How does a binder grip a surface where greasy side chains lie among charges of both signs? The site considered here, on a clan AA aspartic protease from Armatimonas sp., mixes aromatic and aliphatic groups with arginines, glutamates and exposed backbone. Covering the nonpolar parts is favorable, but a polar group that loses its water needs a new partner. All structures and binding effects here come from computation and should not be taken as experimental results.

Target sequence: MRISGSVSALSAEVTLSLVLSAGNRRDVAFVVDTGFLGALALPEADLERLGWRVFGQTEATLADGSSCTTLVYEARVAWGEGVLRVAALAMGDRPLLGTALLEECHLGIDFTEGGTVQITPLTR

Starting binder, a nanobody: QVQLVESGGGLVQAGGSLRLSCAASGFTRRISFVYWYRQAPGKEREWVAAIDALYGVTEYADSVKGRFTISRDNAKNTVYLQMNSLKPEDTAVYYCYVLNFGGYWGQGTQVTVSA

Predicted complex (target, then binder):
């Protein structure tokens, strides 16, 4: 399994293949965010167009100390040889990939314009 | 080899309690969603409760709200269904269903509630 992308304006991005509810696939660029401890976060408007089921809701604490209710979706993402089901939070203004998906992976980033971003399994 | 093992079923009088367990093993990644279903004789399998393993968000069928509680123990890779105030209508084989790279069913555990 290898997930790839590039750096643009110091933002490390990778492309994930999302599997929509209709069964077709859509490539979406995700910002790799090692400070986000979840799996995926996407803007709510984007999630509404993907057709995934809303699983429920959770509370998130914002930077100013306030809280908000965030929807949790049953996401489908191509991962290695299969389609992985993961929780996606409906939040933010661009797609984020968090550390819950990076578990047992190596993340390599060359921080220069057009530099390589790669996510590969840890070999142990 | 992926394995799901349900346990904790049995015979109980109406008004009683049981706790079901679903122990998961053999998965290569953290499981994402766990569901409990049940099937009474001659009926279709029906959904009972669900939990998201990452955030702990829970969801229940109307027929069990307030009586059943789903929970998880990630250290043991186990999901529980606490069933209180049991009714004869809860009599069924209970199945755990796990979503990860696909759906996986357990073999089921019998719950029988006598009047």
């Amino acid at each position: 399994m290898r997930i790839s992308g590039s750096v643009s304006a110091l933002s490390a991005e990778v492309t994930l293949s999302l599997v929509l509810s209709a069964g077709n696939r859509r490539d979406v660029a995700f910002v790799v965010d090692t400070g986000f401890l979840g799996a995926l976060a996407l803007p709510e408007a984007d999630l509404e167009r993907l057709g995934w089921r809303v699983f429920g809701q959770t509370e998130a604490t914002l930077a100013d100390g306030s809280s908000c209710t965030t929807l949790v979706y049953e996401a489908r993402v191509a991962w290695g040889e299969g389609v992985l089901r993961v929780a996606a939070l409906a939040m933010g203004d661009r797609p984020l990939l968090g550390t819950a998906l990076l578990e047992e992976c190596h993340l390599g980033i060359d921080f220069t314009e057009g530099g390589t971003v790669q996510i590969t399994p840890l070999t142990r | 080899q992926v394995q799901l093992v349900e346990s904790g079923g049995g015979l109980v009088q109406a008004g009683g309690s049981l706790r079901l367990s679903c122990a998961a093993s053999g998965f290569t990644r953290r499981i994402s969603f766990v569901y409990w279903y049940r099937q009474a004789p001659g009926k279709e399998r029906e959904w009972v409760a669900a939990i998201d393993a990452l955030y702990g968000v829970t969801e229940y069928a109307d027929s069990v709200k307030g009586r059943f509680t789903i929970s998880r123990d990630n250290a043991k890779n186990t999901v529980y269904l606490q069933m209180n105030s049991l009714k004869p209508e809860d009599t069924a084989v209970y199945y755990c269903y796990v979503l990860n790279f696909g759906g996986y069913w357990g073999q089921g555990t019998q719950v029988t509630v006598s009047a």

Numbering runs sequentially along each chain, not by an antibody scheme. Every edit is in the binder, and each design is compared with the parent sequence, the best so far.

Q: What happens with Y to N at position 35 and V to T at position 57?

A: Predicted affinity is much lower, so the parent sequence stays. Binder Y35 touched target F55 and hydrogen-bonded to E74, while binder V57 lay along target F55 through T58. No reliable pose emerges. Asparagine may lack the reach, and threonine puts a hydroxyl where a methyl packed.

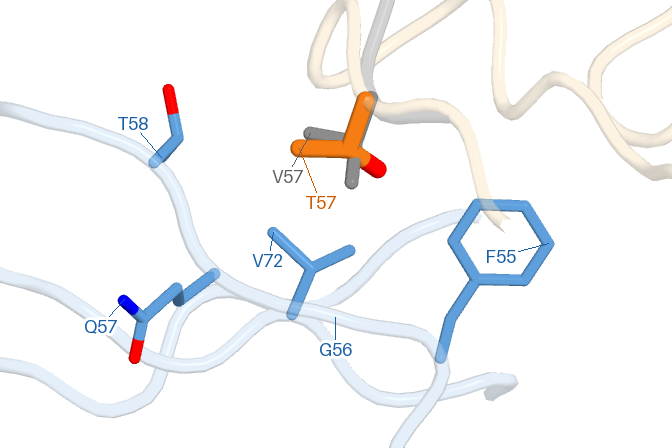
V to T at position 57, overlaid on the parent pose near target F55 through T58, with the old side chain gray, the new orange and the target blue. The close-ups each come from a single predicted structure, whose polar contacts are dashed; the discussion ignores those that don't recur across predictions.

Q: How about D to Y at position 52, V to G at 57 and L to M at 99?

A: This design is predicted to bind far more weakly and is dropped. Binder D52 and V57 met target F55, and binder L99 rested against target R85. The new complex is too uncertain to interpret, though glycine necessarily gives up valine's packing surface.

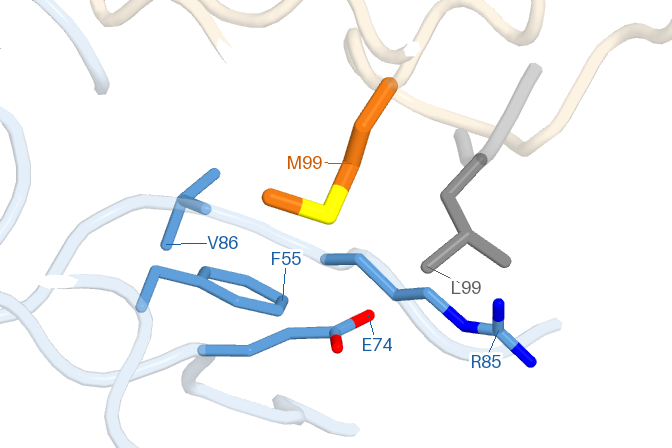
L to M at position 99, with target F55, E74, R85 and V86.

Q: Take S to P at position 32, D to G at 52, Y to L at 55 and L to V at 99. What follows?

A: The predicted effect is strongly negative, and none is kept. Proline packs against target R85 and V86 but cannot replace serine's hydrogen bond to the R85 backbone. Glycine only grazes target F55, and binder L55 meets target T58 instead of A87 and L89. Valine still reaches target R85. The scattered losses probably add up.

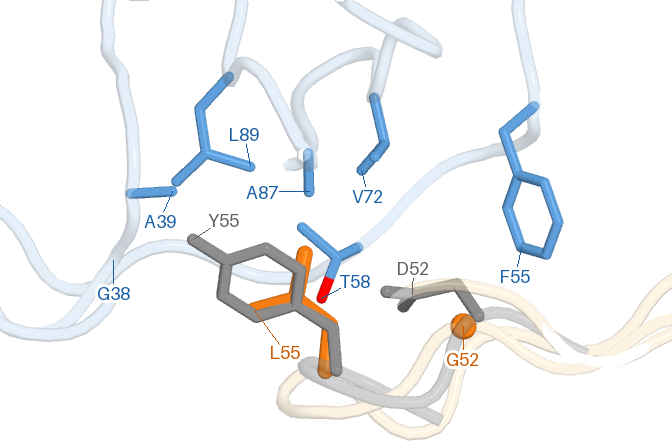
Y to L at position 55 and D to G at 52, near target F55, T58, A87 and L89.

Q: What if we make S to I at position 32 and Y to I at 35?

A: The design ranks far lower, has no dependable pose and is set aside. Both edits remove hydroxyls that served as hydrogen-bonding groups, toward the target's R85 backbone and E74 respectively. Isoleucine's side chain can serve neither partner.

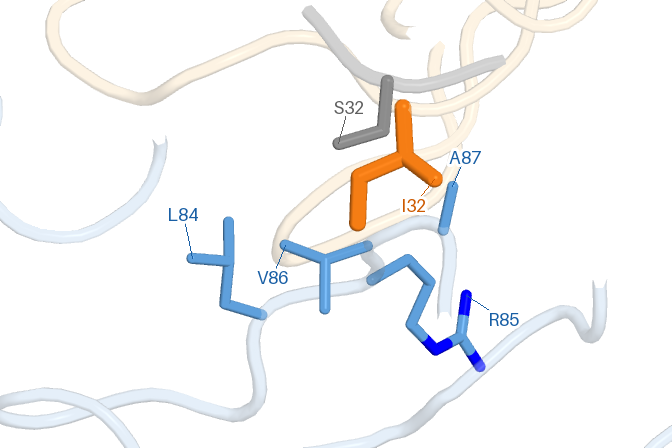
S to I at position 32, overlaid on the parent pose beside target L84 through A87.

Q: Consider F to Q at position 33, L to R at 54, Y to Q at 55 and N to S at 100. How do they fare?

A: They are predicted to diminish binding sharply and are discarded. The binder docks differently. Its F33 had spanned target F55, E74 and R85 through A87, whereas glutamine lands on target A100. Binder R54 hydrogen-bonds to target T99 and the L37 backbone, binder Q55 moves to L37, and binder S100 loses the backbone pairing with target R85. Removing the aromatic rings plausibly unseats the original pose.

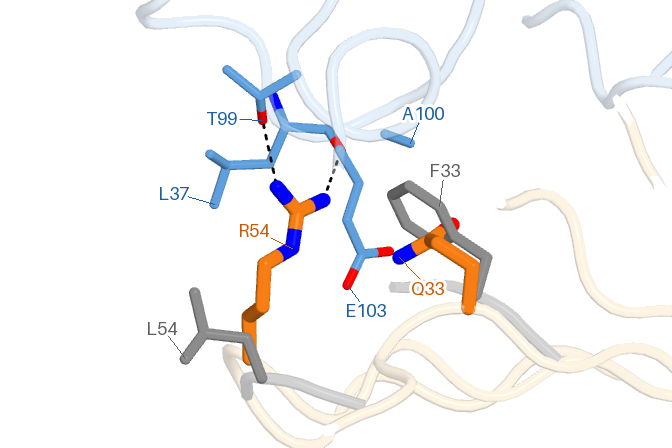
F to Q at position 33 and L to R at 54, with the old binder overlaid on the new pose near target L37, T99, A100 and E103.

Q: What comes of R to L at position 29, R to T at 30 and S to P at 32?

A: Predicted affinity is lower, and the parent sequence stands. Binder R29 packed against target W79 and L84 and hydrogen-bonded to the backbone of A100 and L101, but leucine finds no lasting contact. Threonine forfeits the salt bridge to target E103, and proline the bond to R85. This CDR1 stretch appears to benefit from polar anchoring.

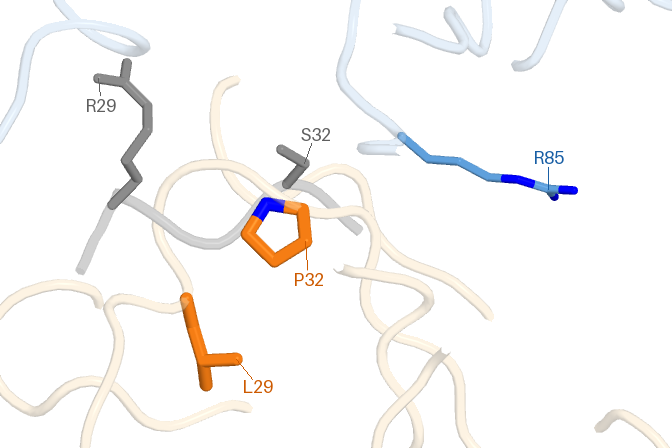
R to L at position 29 and S to P at 32, with the old binder overlaid on the new pose near target R85.

Q: Now try S to T at position 32, D to S at 52, E to D at 59 and L to W at 99. Where does that rank?

A: Far lower, so it is not carried forward. Binder D59 gains a salt bridge to target R53, and binder W99 hydrogen-bonds to the target's V83 backbone. Yet the threonine and serine hardly engage, binder N100 loses its backbone pairing with target R85, and binder Y35 leaves target F55. New contacts apparently fail to repay those they displace.

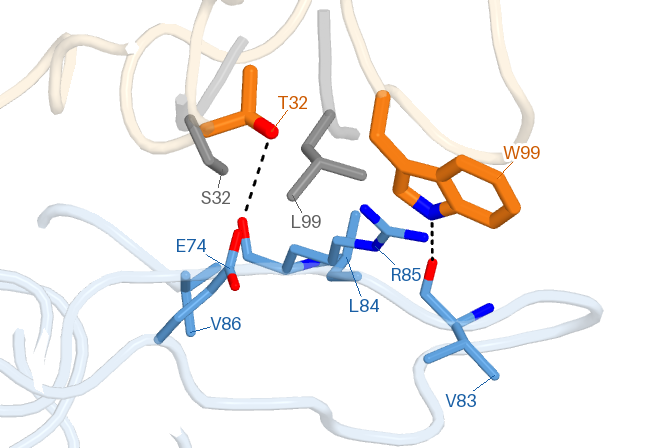
L to W at position 99 and S to T at 32, with target E74 and V83 through V86.

Q: And V to M at position 57, N to D at 100 and G to W at 102?

A: Binding is predicted to be much weaker, and the edits are dropped. Binder V57 lined the target's F55 strand, N100 paired with the target's R85 backbone, and G102 skimmed target V83. Added bulk or charge could disturb these fits, but without a trustworthy pose the cause stays open.

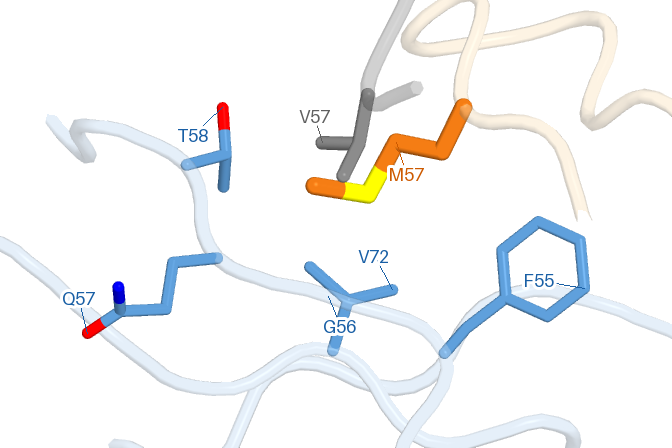
V to M at position 57, beside target F55 through T58 and V72.

Q: What do Y to L at position 55 and V to L at 57 do?

A: They have a large negative predicted effect, leaving the parent sequence in place. No convincing pose is found. The tyrosine covered target A87 and L89, and the valine lay along F55 through T58. Leucine is nonpolar too, so shape may matter more than greasiness.

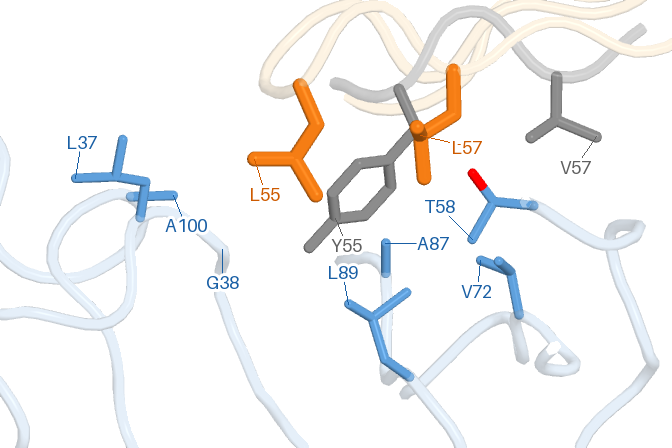
V to L at position 57 and Y to L at 55, near target T58, V72, A87 and L89.

Q: What about L to R at position 54, V to I at 57 and F to L at 101?

A: This design is predicted to bind more tightly and becomes the parent sequence. Binder R54 keeps leucine's contact with target G38 and adds a hydrogen bond to the L37 backbone. Isoleucine, branched near the backbone like valine, holds target F55 and reaches V72. Binder L101 retains target W79 and L84 and pairs with the V83 backbone. Nearby, binder Y35 shifts from target F55 to R85, and binder S32 loses its hydrogen bond. Credit cannot be divided, and the same arginine appeared earlier in a much lower-ranked design.

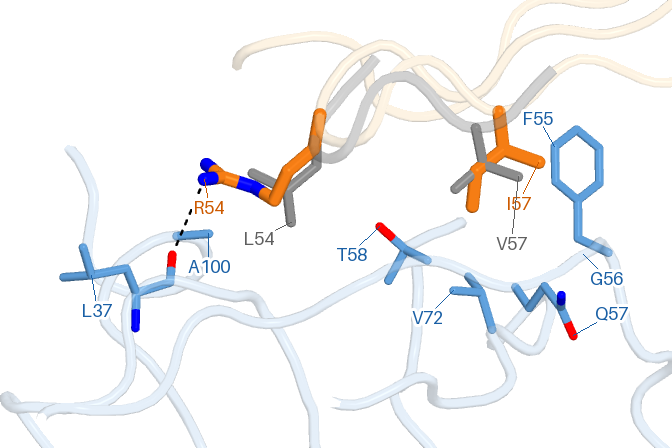
V to I at position 57 and L to R at 54, with target L37, F55, V72 and A100.

Q: Suppose we make S to G at position 32, Y to K at 35, I to K at 51 and I to L at 57. What then?

A: Predicted affinity is far lower, with no credible pose, so all are abandoned. Binder S32 and I51 made only glancing contact, but Y35 hydrogen-bonded to target E74 and R85, and lysine there might repel the arginine. Leucine also changes the branching that faced target F55 and V72.

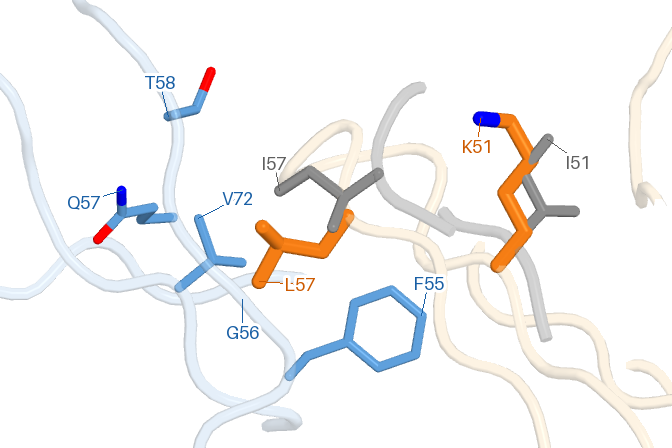
I to L at position 57 and I to K at 51, overlaid on the parent pose near target F55 and V72.

Q: How do R to G at position 30, F to R at 33, R to F at 54 and L to F at 101 compare?

A: They are predicted to diminish binding greatly and are not retained. The pose is unresolved, but the edits remove the groups that bonded to target E103 and the L37 backbone, and swap the broadly packed binder F33 for a charge near target R85. Phenylalanine at 101, present at the start, seems a less likely cause.

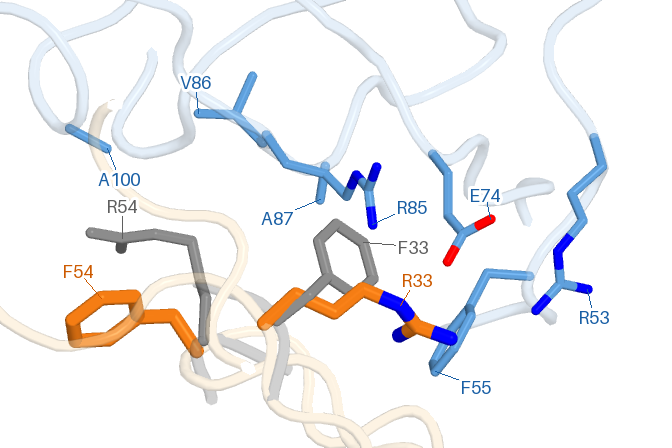
F to R at position 33 and R to F at 54, overlaid on the parent pose near target F55, E74, R85 and A100.

Q: What results from A to L at position 53 and L to E at 99?

A: Predicted affinity is higher, and both edits enter the parent sequence. Binder L99 lay against target R76, V83 and R85. Glutamate still packs on R85 and forms salt bridges to both arginines, although the backbone bond to R85 is lost. Position 53 has no persistent target contact before or after, so charge pairing is the likelier explanation, though it is not tested alone.

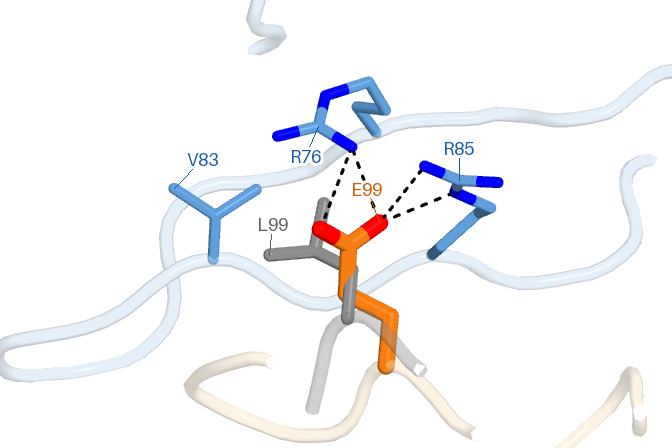
L to E at position 99, with target R76, V83 and R85.

Q: What is the effect of R to M at position 30, F to Y at 33 and E to D at 99?

A: The predicted effect is negative, so the parent sequence holds. Tyrosine keeps phenylalanine's neighbors. The shorter aspartate pairs with target R85 but no longer R76, and methionine trades a hydrogen bond to the target's E103 backbone for packing on A100. Either polar loss could be responsible.

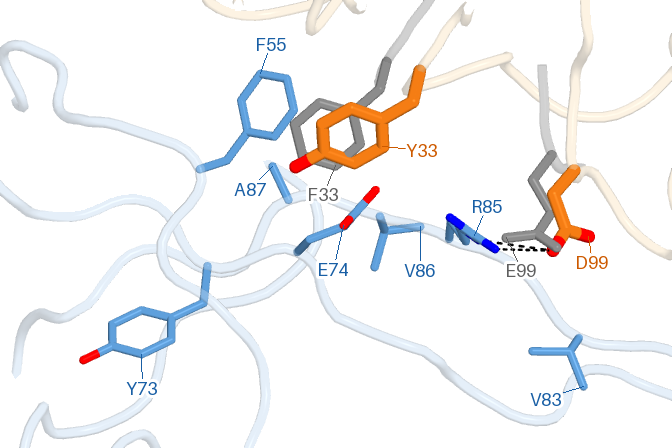
F to Y at position 33 and E to D at 99, near target F55, E74, R85 and A87.

Q: What do we expect from T to R at position 28 and R to N at 29?

A: Predicted binding is essentially unchanged, and the parent sequence is kept. Binder T28 only brushed target E103, and arginine finds no stable partner. Binder N29 still touches target E103 but gives up a hydrogen bond there and contact with A100. The contacts do not explain why this costs so little.

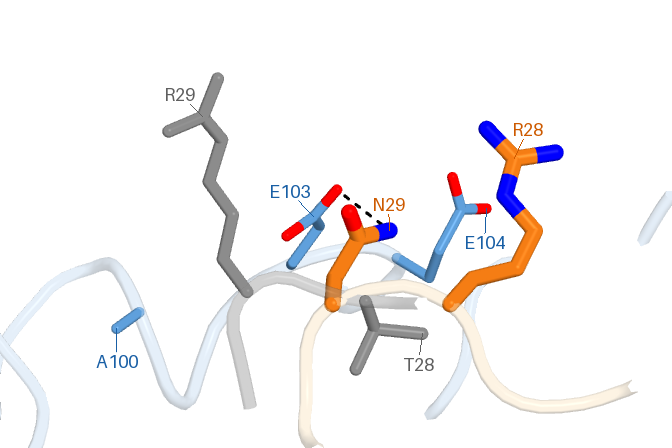
R to N at position 29 and T to R at 28, with target A100, E103 and E104.

Q: How does a design fare with D to N at position 52, E to R at 59, L to Y at 101 and G to R at 102?

A: It is predicted to bind more tightly and becomes the parent sequence. Binder N52 stays on target F55, Y101 preserves leucine's contacts along target W79 through L84, and R102 scarcely meets target V83. Binder R59 packs on target F55 but replaces a salt bridge to target R53 with a like-charge encounter. That packing, or binder R29 regaining its bond to the target's A100 backbone, may help, but the contacts do not clearly account for the gain.

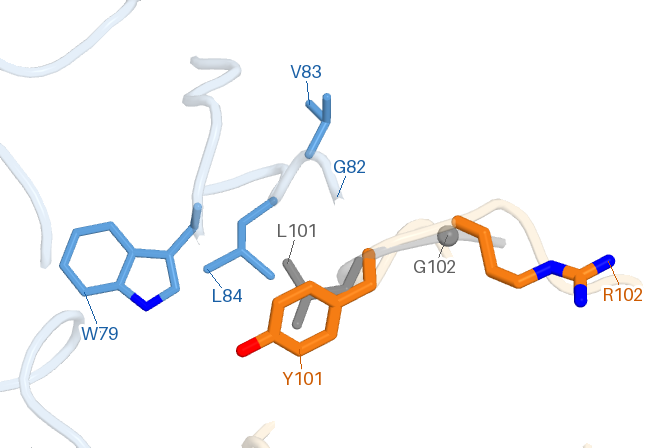
L to Y at position 101 and G to R at 102, beside target W79 and G82 through L84.

That design is the best overall, with a confidently modelled interface and much higher predicted affinity than the start.

Final sequence: QVQLVESGGGLVQAGGSLRLSCAASGFTRRISFVYWYRQAPGKEREWVAAINLRYGITRYADSVKGRFTISRDNAKNTVYLQMNSLKPEDTAVYYCYVENYRGYWGQGTQVTVSA

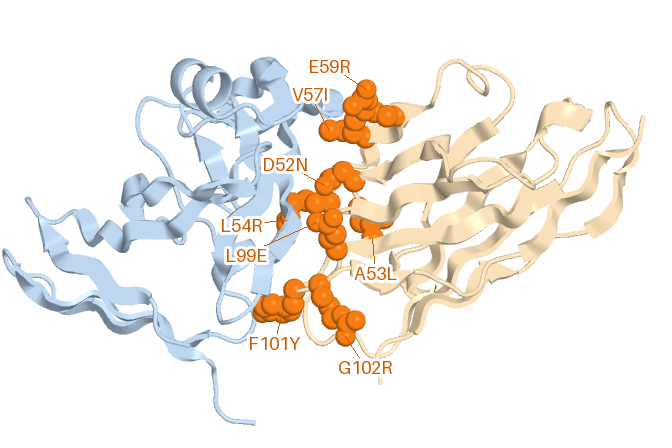
The final complex, with the target pale blue, the binder pale orange and side chains that differ from the start as orange spheres.

So what does this target want? The predictions favor an aromatic ring at binder position 33, spanning target F55 and R85 through A87, with tyrosines at 35 for target R85 and at 55 for target A87 and L89. At 57 they favor a nonpolar side chain branched near the backbone, isoleucine or valine, against target F55. At 101, leucine or an aromatic ring can cover target W79 and L84.

Around that core, the favored polar groups are glutamate at binder 99, long enough to reach target R76 and R85, arginine at 54 for the target's L37 backbone, and arginine at 30 for target E103. Position 29 appears more forgiving. The predictions argue against removing the rings at 33, 35 or 55, putting glycine, threonine, leucine or methionine at 57, and trading polar anchors for nonpolar groups. Because every design combines edits, each of these preferences remains an inference.